Minibinder mutations against an RNA polymerase sigma factor

The target is an RNA polymerase sigma factor from Alphaproteobacteria, or possibly one domain of it: MSLFEERFRRCQNRLMGYAVVLSRDREMARDLVHDCVARALDAPALPGSEQAFRAWLFTTLRNLWIDRVRGDRHRAALAESLVVISAQASVPVSLESALVNAFAVRQAFERLAHDHRDVLALVDISGFSYEETAQVLDIPAGTVMSRVSRARQAQAALLSEETGRPQAKKEENKRR

The starting minibinder has 64 residues: MTEEQIEKLLYYLEKYSPSMKERYDSFSDEEKENFKKGPMLYYYVAFIAGEQGNDELLDYVLSL

Computed backbone of the complex, before any changes:
């Protein structure tokens, strides 16, 4: 068994955990991990250090997941249009436009939620540094910092709405 | 998430990841509230279920 195979087996369980967090679907998570394994077996060279190897695996799995989400959004948009048309033979144009607009708003909301999930899953769950997270997400580290802050603020805002408590945002922003 | 779901997820966190429970115990009161009542408790238990191959736990988190 090669050192690569041994390193991959040590990361495989964490990779599956990450896939479950991203997909929230047992079979998709398994498919993502299998596709990631196939990519690693076909790669002509993989990073030598264990940290870089782990970042490569998580990056690869995340990119596979993004491709699937993009495909699902396209199919969902098409399927929703076909269902509306076939369900009502004389749907007014204004109603059809409203349904298309509602679908687009829902798709934008789902993308925003996925971005927050990515950043929190890497930083808060998997324990990646901001620099490691920046490499996985292919964004500047400063963007990771601001995105983590916004994700945590969105979480706090949801809690304030559910509990009726005001959020003490200014106090949390002090730097020291 | 309901309070019942939160309580059950906290039970599973302690049962299957004592080290994360220790880290959670070190959080400030505000951090604990955000972790517990935000999405992070759910995602961490889901991560544990996948990582450990715990099919019963995975069935539970995916049912939510």
């Amino acid at each position: 068994m090669s050192l690569f195979e041994e390193r991959f087996r040590r990361c495989q369980n964490r990779l599956m955990g990450y896939a479950v967090v991203l997909s929230r679907d047992r079979e998709m998570a398994r498919d993502l991990v299998h596709d990631c394994v196939a990519r690693a077996l076909d790669a002509p060279a993989l990073p030598g250090s264990e940290q870089a190897f782990r970042a490569w695996l998580f990056t690869t799995l995340r990119n596979l997941w993004i491709d699937r989400v993009r495909g699902d959004r396209h199919r969902a948009a098409l399927a929703e249009s076909l269902v509306v048309i076939s369900a009502q033979a004389s749907v007014p144009v204004s109603l059809e436009s409203a349904l298309v607009n509602a679908f687009a708003v829902r798709q934008a909301f789902e993308r925003l939620a996925h971005d927050h999930r990515d950043v929190l899953a890497l930083v808060d769950i998997s324990g990646f540094s901001y620099e490691e997270t920046a490499q996985v997400l292919d964004i500047p580290a400063g963007t990771v910092m601001s995105r983590v802050s916004r994700a945590r603020q969105a979480q706090a805002a949801l809690l304030s709405e559910e509990t009726g408590r005001p959020q003490a945002k200014k106090e949390e922003n002090k730097r020291r | 998430m309901t309070e019942e779901q939160i309580e059950k997820l906290l039970y599973y966190l302690e049962k299957y990841s004592p080290s994360m429970k220790e880290r959670y115990d070190s959080f400030s009161d505000e951090e604990k509230e955000n972790f517990k009542k935000g999405p992070m408790l759910y995602y961490y238990v889901a991560f544990i279920a996948g990582e450990q191959g715990n099919d019963e736990l995975l069935d539970y988190v995916l049912s939510l």

The site is mostly helical. The binder's fourth helix lies across a largely nonpolar patch around target G17, Y18, V21 and I125. Its third helix reaches target Q155 and L159, and its fifth meets target V20, R24 and R26.

All structures and outcomes here come from computation, and none has been checked by experiment. Each variant mutates the binder and is compared with the baseline, the best design so far.

What does P39->H do?

Prediction: Binding is expected to stay about the same, so the baseline stands. The loop proline rests against target Q155, whereas histidine finds no lasting partner. The binder shifts, its Y43 gaining a hydrogen bond to target R24 while its N34 leaves target L159, changes that may offset each other.

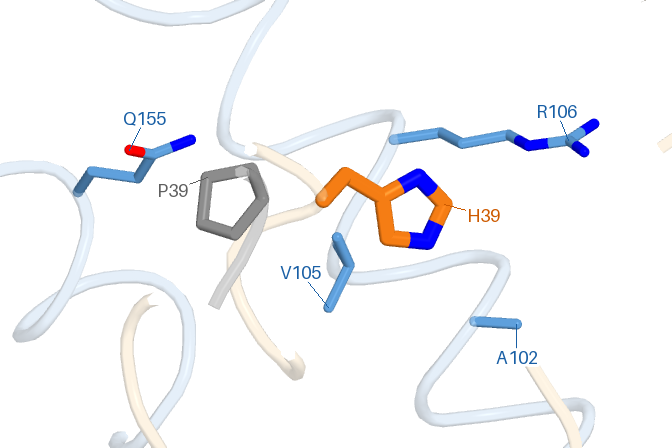
P39->H near target A102, V105, R106 and Q155, with the old side chain gray, the new one orange and target residues blue. The close-ups each come from a single predicted structure, whose polar contacts are dashed; a bond that most other predictions lack is treated as absent in the text.

How does D55->Y fare?

Prediction: This variant is expected to be a weaker binder. In the fifth helix, D55 forms a salt bridge with target R26. Tyrosine is bulky and uncharged, which may explain why the binder no longer has a reliable placement.

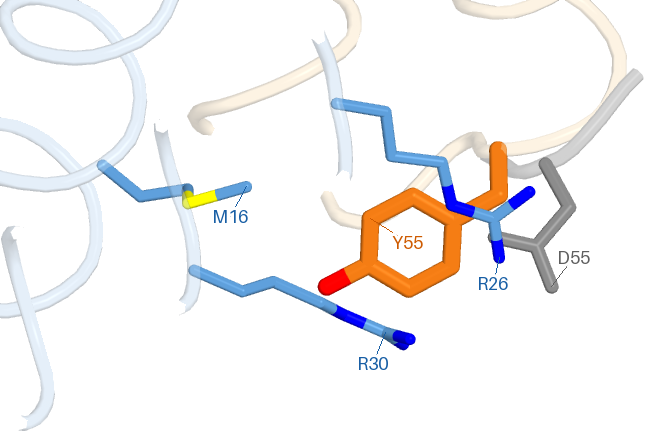
D55->Y beside target M16, R26 and R30.

What follows from D59->E?

Prediction: A weaker binder is expected. D59, a turn along from D55, also pairs with target R26. Glutamate keeps the charge, yet the modelled complex becomes uncertain, suggesting that side-chain length matters too.

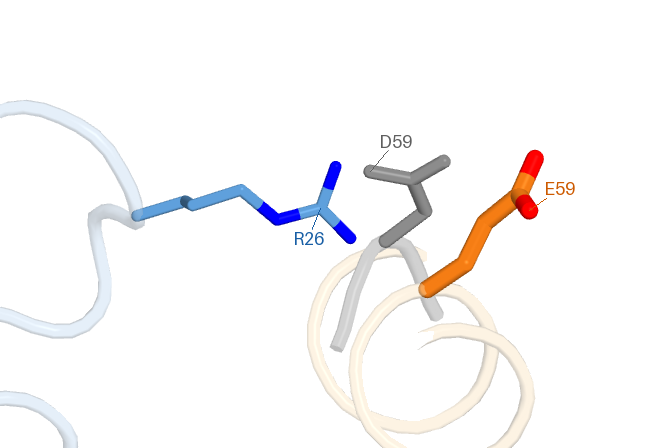
D59->E beside target R26.

What happens with F47->Y + E51->D?

Prediction: The pair is expected to make a weaker binder. In the fourth helix, F47 lies against target R14, G17, Y18, V21 and I125, and E51 against target N13 and R14. No clear binding arrangement remains. Burying a hydroxyl or shortening the acid could be responsible.

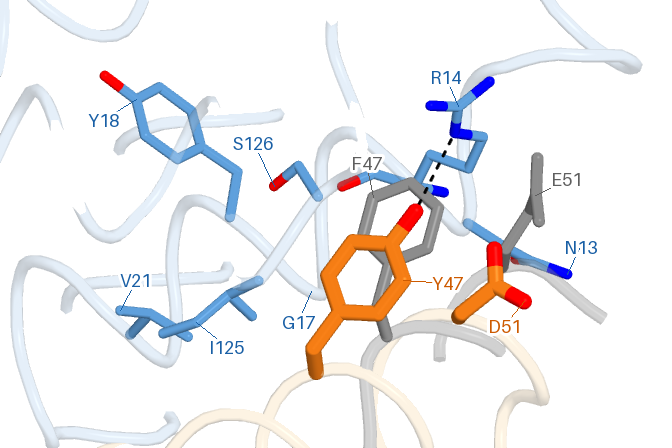
F47->Y + E51->D among target N13, R14, G17, Y18, V21 and I125.

How does A46->Y compare with the baseline?

Prediction: It is expected to be a weaker binder. A46, in the fourth helix, only grazes target V20. With tyrosine the docking is doubtful, perhaps because the rigid ring needs more room than the gap offers.

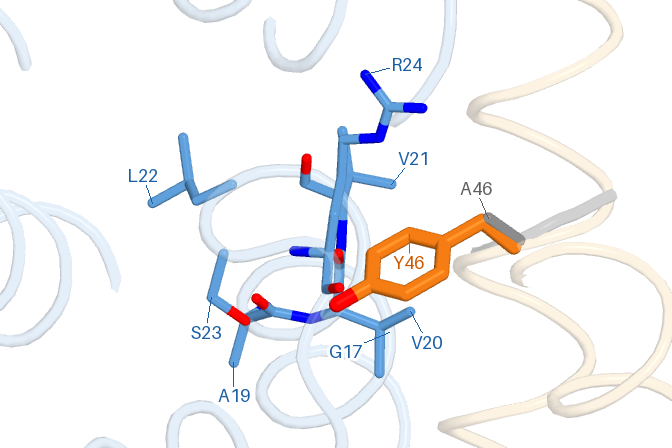
A46->Y overlaid on the baseline pose, near target G17, V20, V21 and R24.

What is the effect of E51->I?

Prediction: The expectation is a weaker binder. Glutamate lies along target N13 and R14, while the isoleucine variant has no settled position. A branched hydrocarbon probably suits this polar, positively charged edge less well.

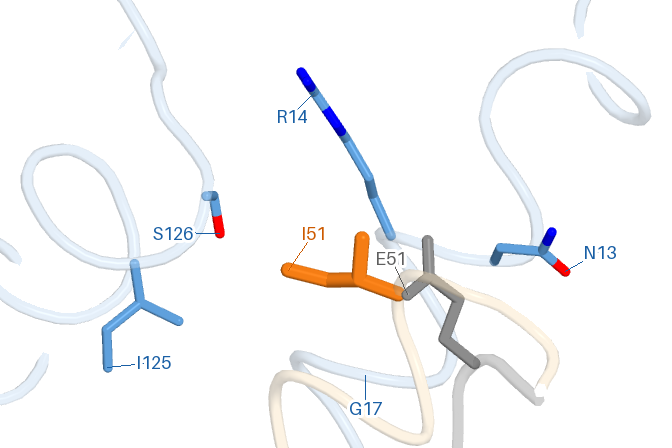
E51->I near target N13, R14 and G17.

What comes of Y43->F + L58->F?

Prediction: Together they are expected to give a weaker binder. Y43 in the fourth helix contacts target V21 and R117, and L58 in the fifth contacts target V20 and R26. The variant cannot be placed reliably, and the lost hydroxyl cannot be separated from the added bulk as a cause.

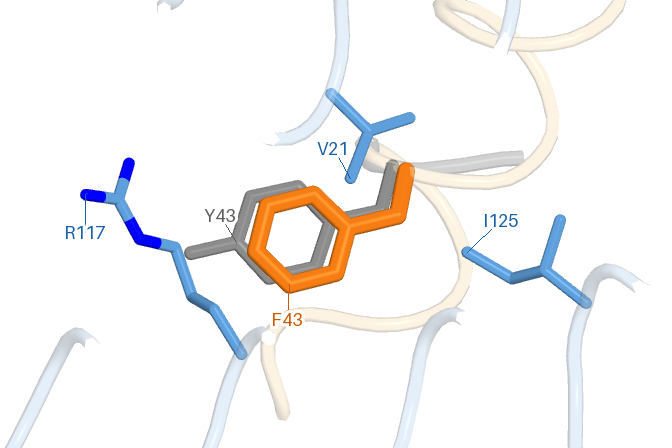
Y43->F overlaid on the baseline pose, near target V21, R117 and I125.

What about D59->M?

Prediction: Methionine here is expected to yield a weaker binder. It removes the charge that pairs with target R26, and the complex is poorly defined. Taken with the glutamate result, this suggests a preference for a short acid.

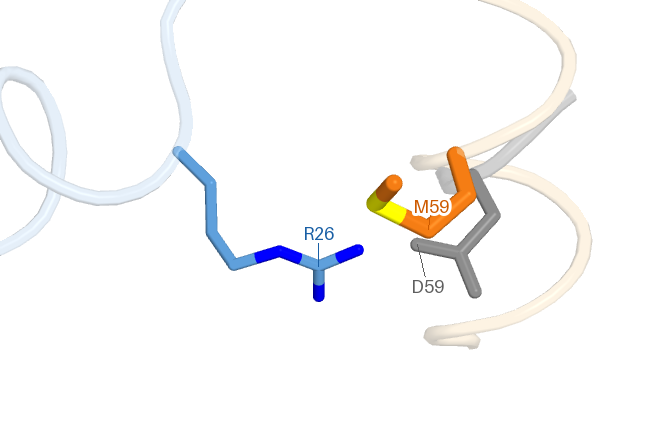
D59->M overlaid on the baseline pose, beside target R26.

What does M40->V change?

Prediction: An about equally strong binder is expected, and the mutation is not kept. At the start of the fourth helix, methionine reaches target L120, D124 and I125, while valine only brushes target Q155. The binder shifts and its N34 loses target L159. Methionine's packing appears dispensable.

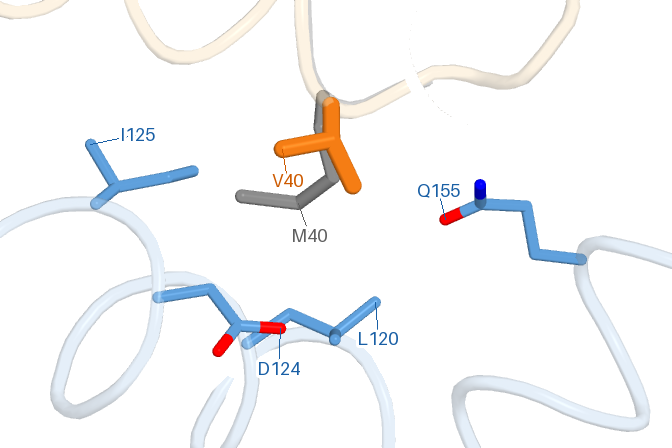
M40->V near target L120, D124, I125 and Q155.

How does M40->T + A46->L fare?

Prediction: This variant is expected to be a much stronger binder and becomes the baseline. T40 trades methionine's packing for a hydrogen bond to target Q155. L46 sits against target V20, which alanine hardly reached, although binder L58 loses its own contact there. A new polar partner and a better-filled gap are both plausible gains, but neither mutation is tried alone.

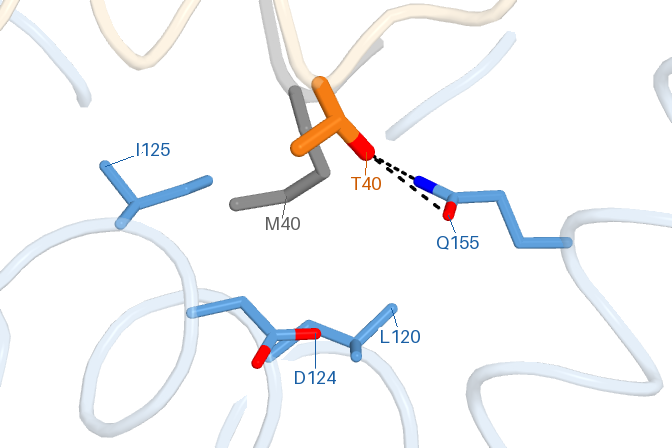
M40->T near target L120, D124, I125 and Q155.

What happens with G50->F?

Prediction: A much weaker binder is expected. G50, in the fourth helix, skims target N13, M16, G17 and V20. Phenylalanine leaves no convincing fit, probably because the helices pass too closely to admit a ring.

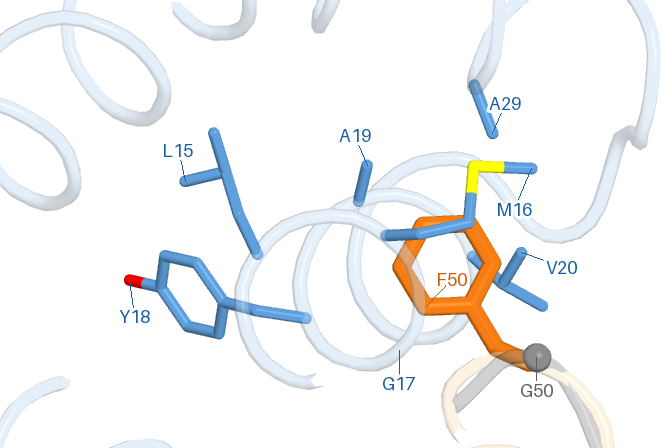
G50->F overlaid on the baseline pose, near target M16, G17 and V20.

What is the effect of L58->P?

Prediction: The result is expected to be a far weaker binder. Leucine leans on target R26, and with proline the binder's placement is uncertain. Lacking a backbone amide hydrogen, proline may distort the helix that carries binder D55 and D59.

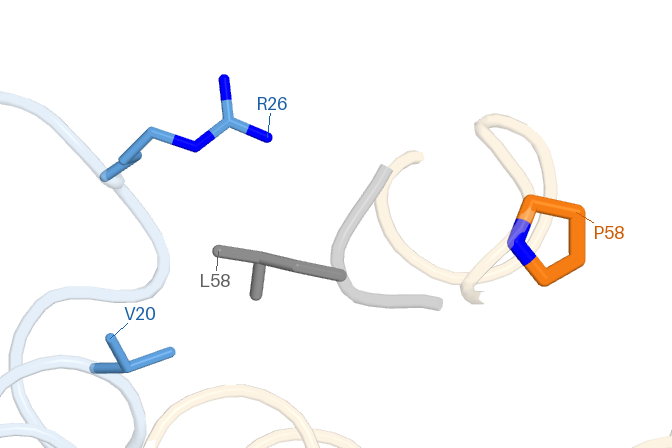
L58->P overlaid on the baseline pose, beside target V20 and R26.

What follows from P39->G?

Prediction: Glycine is expected to make a much stronger binder, and it joins the baseline. Proline's contact with target Q155 gives way to a hydrogen bond between the backbones of G39 and target V105. The backbone of binder G38 now bonds to target Q155 and the backbone of target F109, and binder Y43 gains a hydrogen bond to target E110. Since histidine brings no gain here, glycine's small size or flexibility probably matters more than simply removing proline.

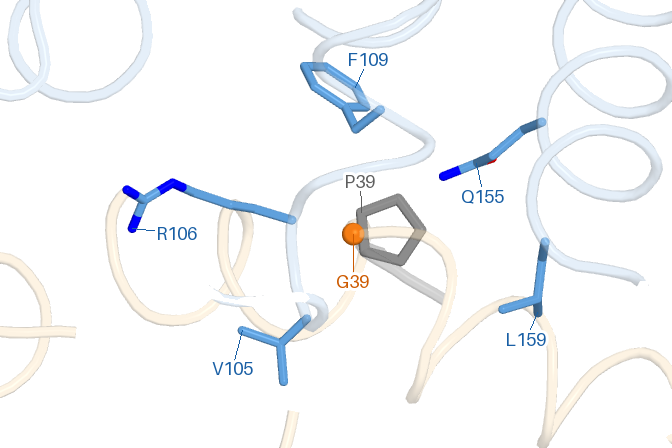
P39->G among target V105, R106, F109, Q155 and L159.

How does Y43->L + L46->I compare?

Prediction: It is expected to be a much weaker binder. Binder Y43 now hydrogen-bonds to target R24 and E110 and also touches target R106, F109 and I125, while L46 meets target V20 and R24. The variant has no dependable docking. Leucine cannot make tyrosine's side-chain hydrogen bonds, but isoleucine's different branching could also contribute.

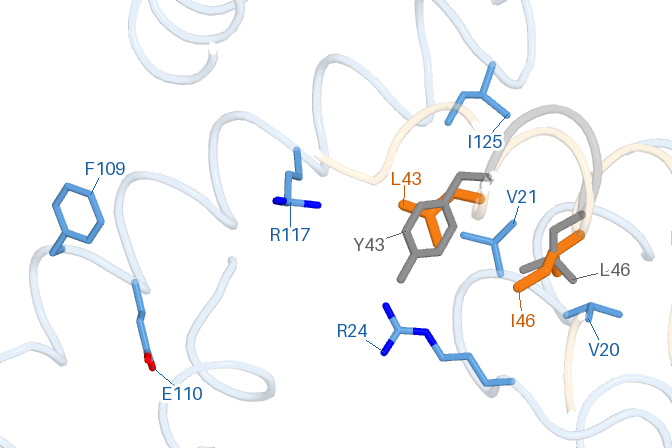
Y43->L + L46->I near target V20, V21, R24, F109, E110 and I125.

What comes of Y43->F + F47->S?

Prediction: These mutations are expected to produce a far weaker binder. Position 43 loses the hydroxyl available to target R24 and E110. Position 47 loses the ring covering target R14, G17, Y18, V21, I125 and S126. Either loss might explain why no clear complex emerges.

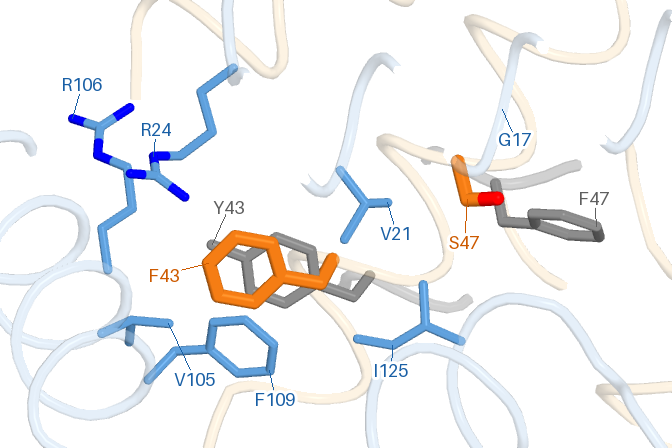
Y43->F + F47->S near target G17, V21, R24, F109 and I125.

What does M1->W do?

Prediction: A much weaker binder is the expected outcome. The terminal methionine touches target A104 and V105, and tryptophan retains only V105. Binder G38 also loses its backbone bond to target F109, and binder Y42 comes away from target V105 and R106. The large ring seems to disturb the neighboring interface.

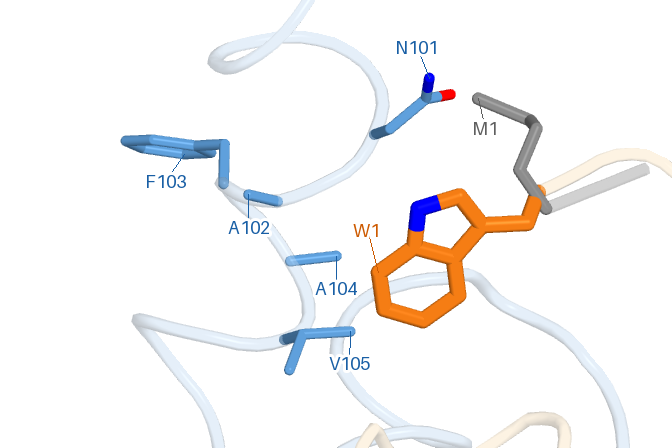
M1->W near target N101, A102, A104 and V105.

What about Y43->K?

Prediction: This variant is expected to be a far weaker binder. Tyrosine's ring packing and hydroxyl are gone, and the binding geometry is unresolved. Lysine could in principle pair with target E110, but nearby target R24 and R106 may repel it.

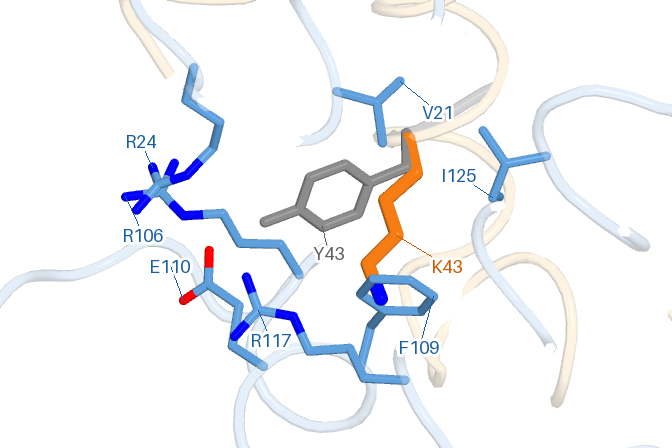
Y43->K overlaid on the baseline pose, near target R24, R106, F109 and E110.

How does Q5->V fare?

Prediction: It is expected to be a stronger binder, and the mutation is kept. Glutamine, in the first helix, has no consistent target contact, whereas valine settles against target V105. A compact hydrophobic group plausibly suits that nonpolar partner.

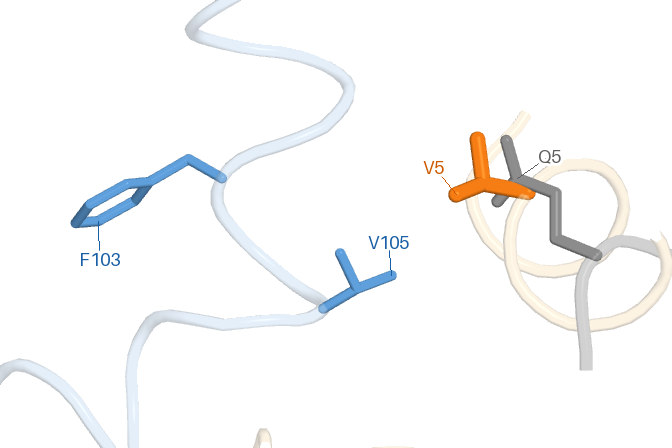
Q5->V near target F103 and V105.

The best design overall carries Q5->V + P39->G + M40->T + A46->L and is expected to be a much stronger binder than the start: MTEEVIEKLLYYLEKYSPSMKERYDSFSDEEKENFKKGGTLYYYVLFIAGEQGNDELLDYVLSL

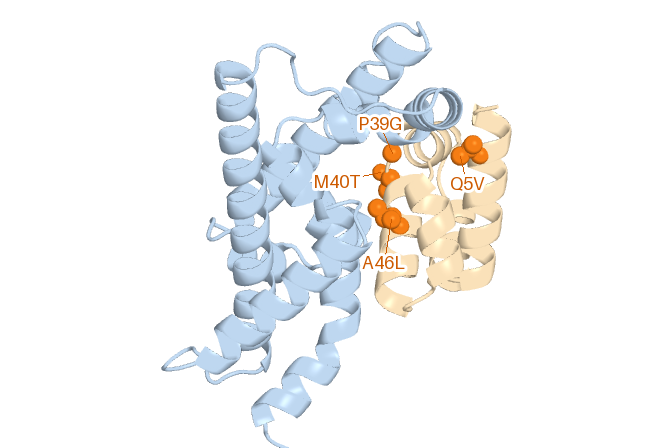
The final complex, with the target pale blue, the binder pale orange and side chains that differ from the start as orange spheres.

The predictions favor an interface built on the binder's fourth helix: tyrosine at 43 to pack and hydrogen-bond near target R24, F109 and E110, phenylalanine at 47 over target Y18, V21 and I125, and glutamate at 51 beside target R14. Threonine at 40, facing target Q155, and leucine at 46, facing target V20, are favored as a pair. Around that core, they favor glycine at 39 for backbone hydrogen bonding, a small hydrophobic residue at 5 against target V105, and aspartates at 55 and 59 near target R26. They disfavor large rings at binder positions 1, 46 and 50, lysine at 43, proline at 58, and a longer or uncharged side chain at 59.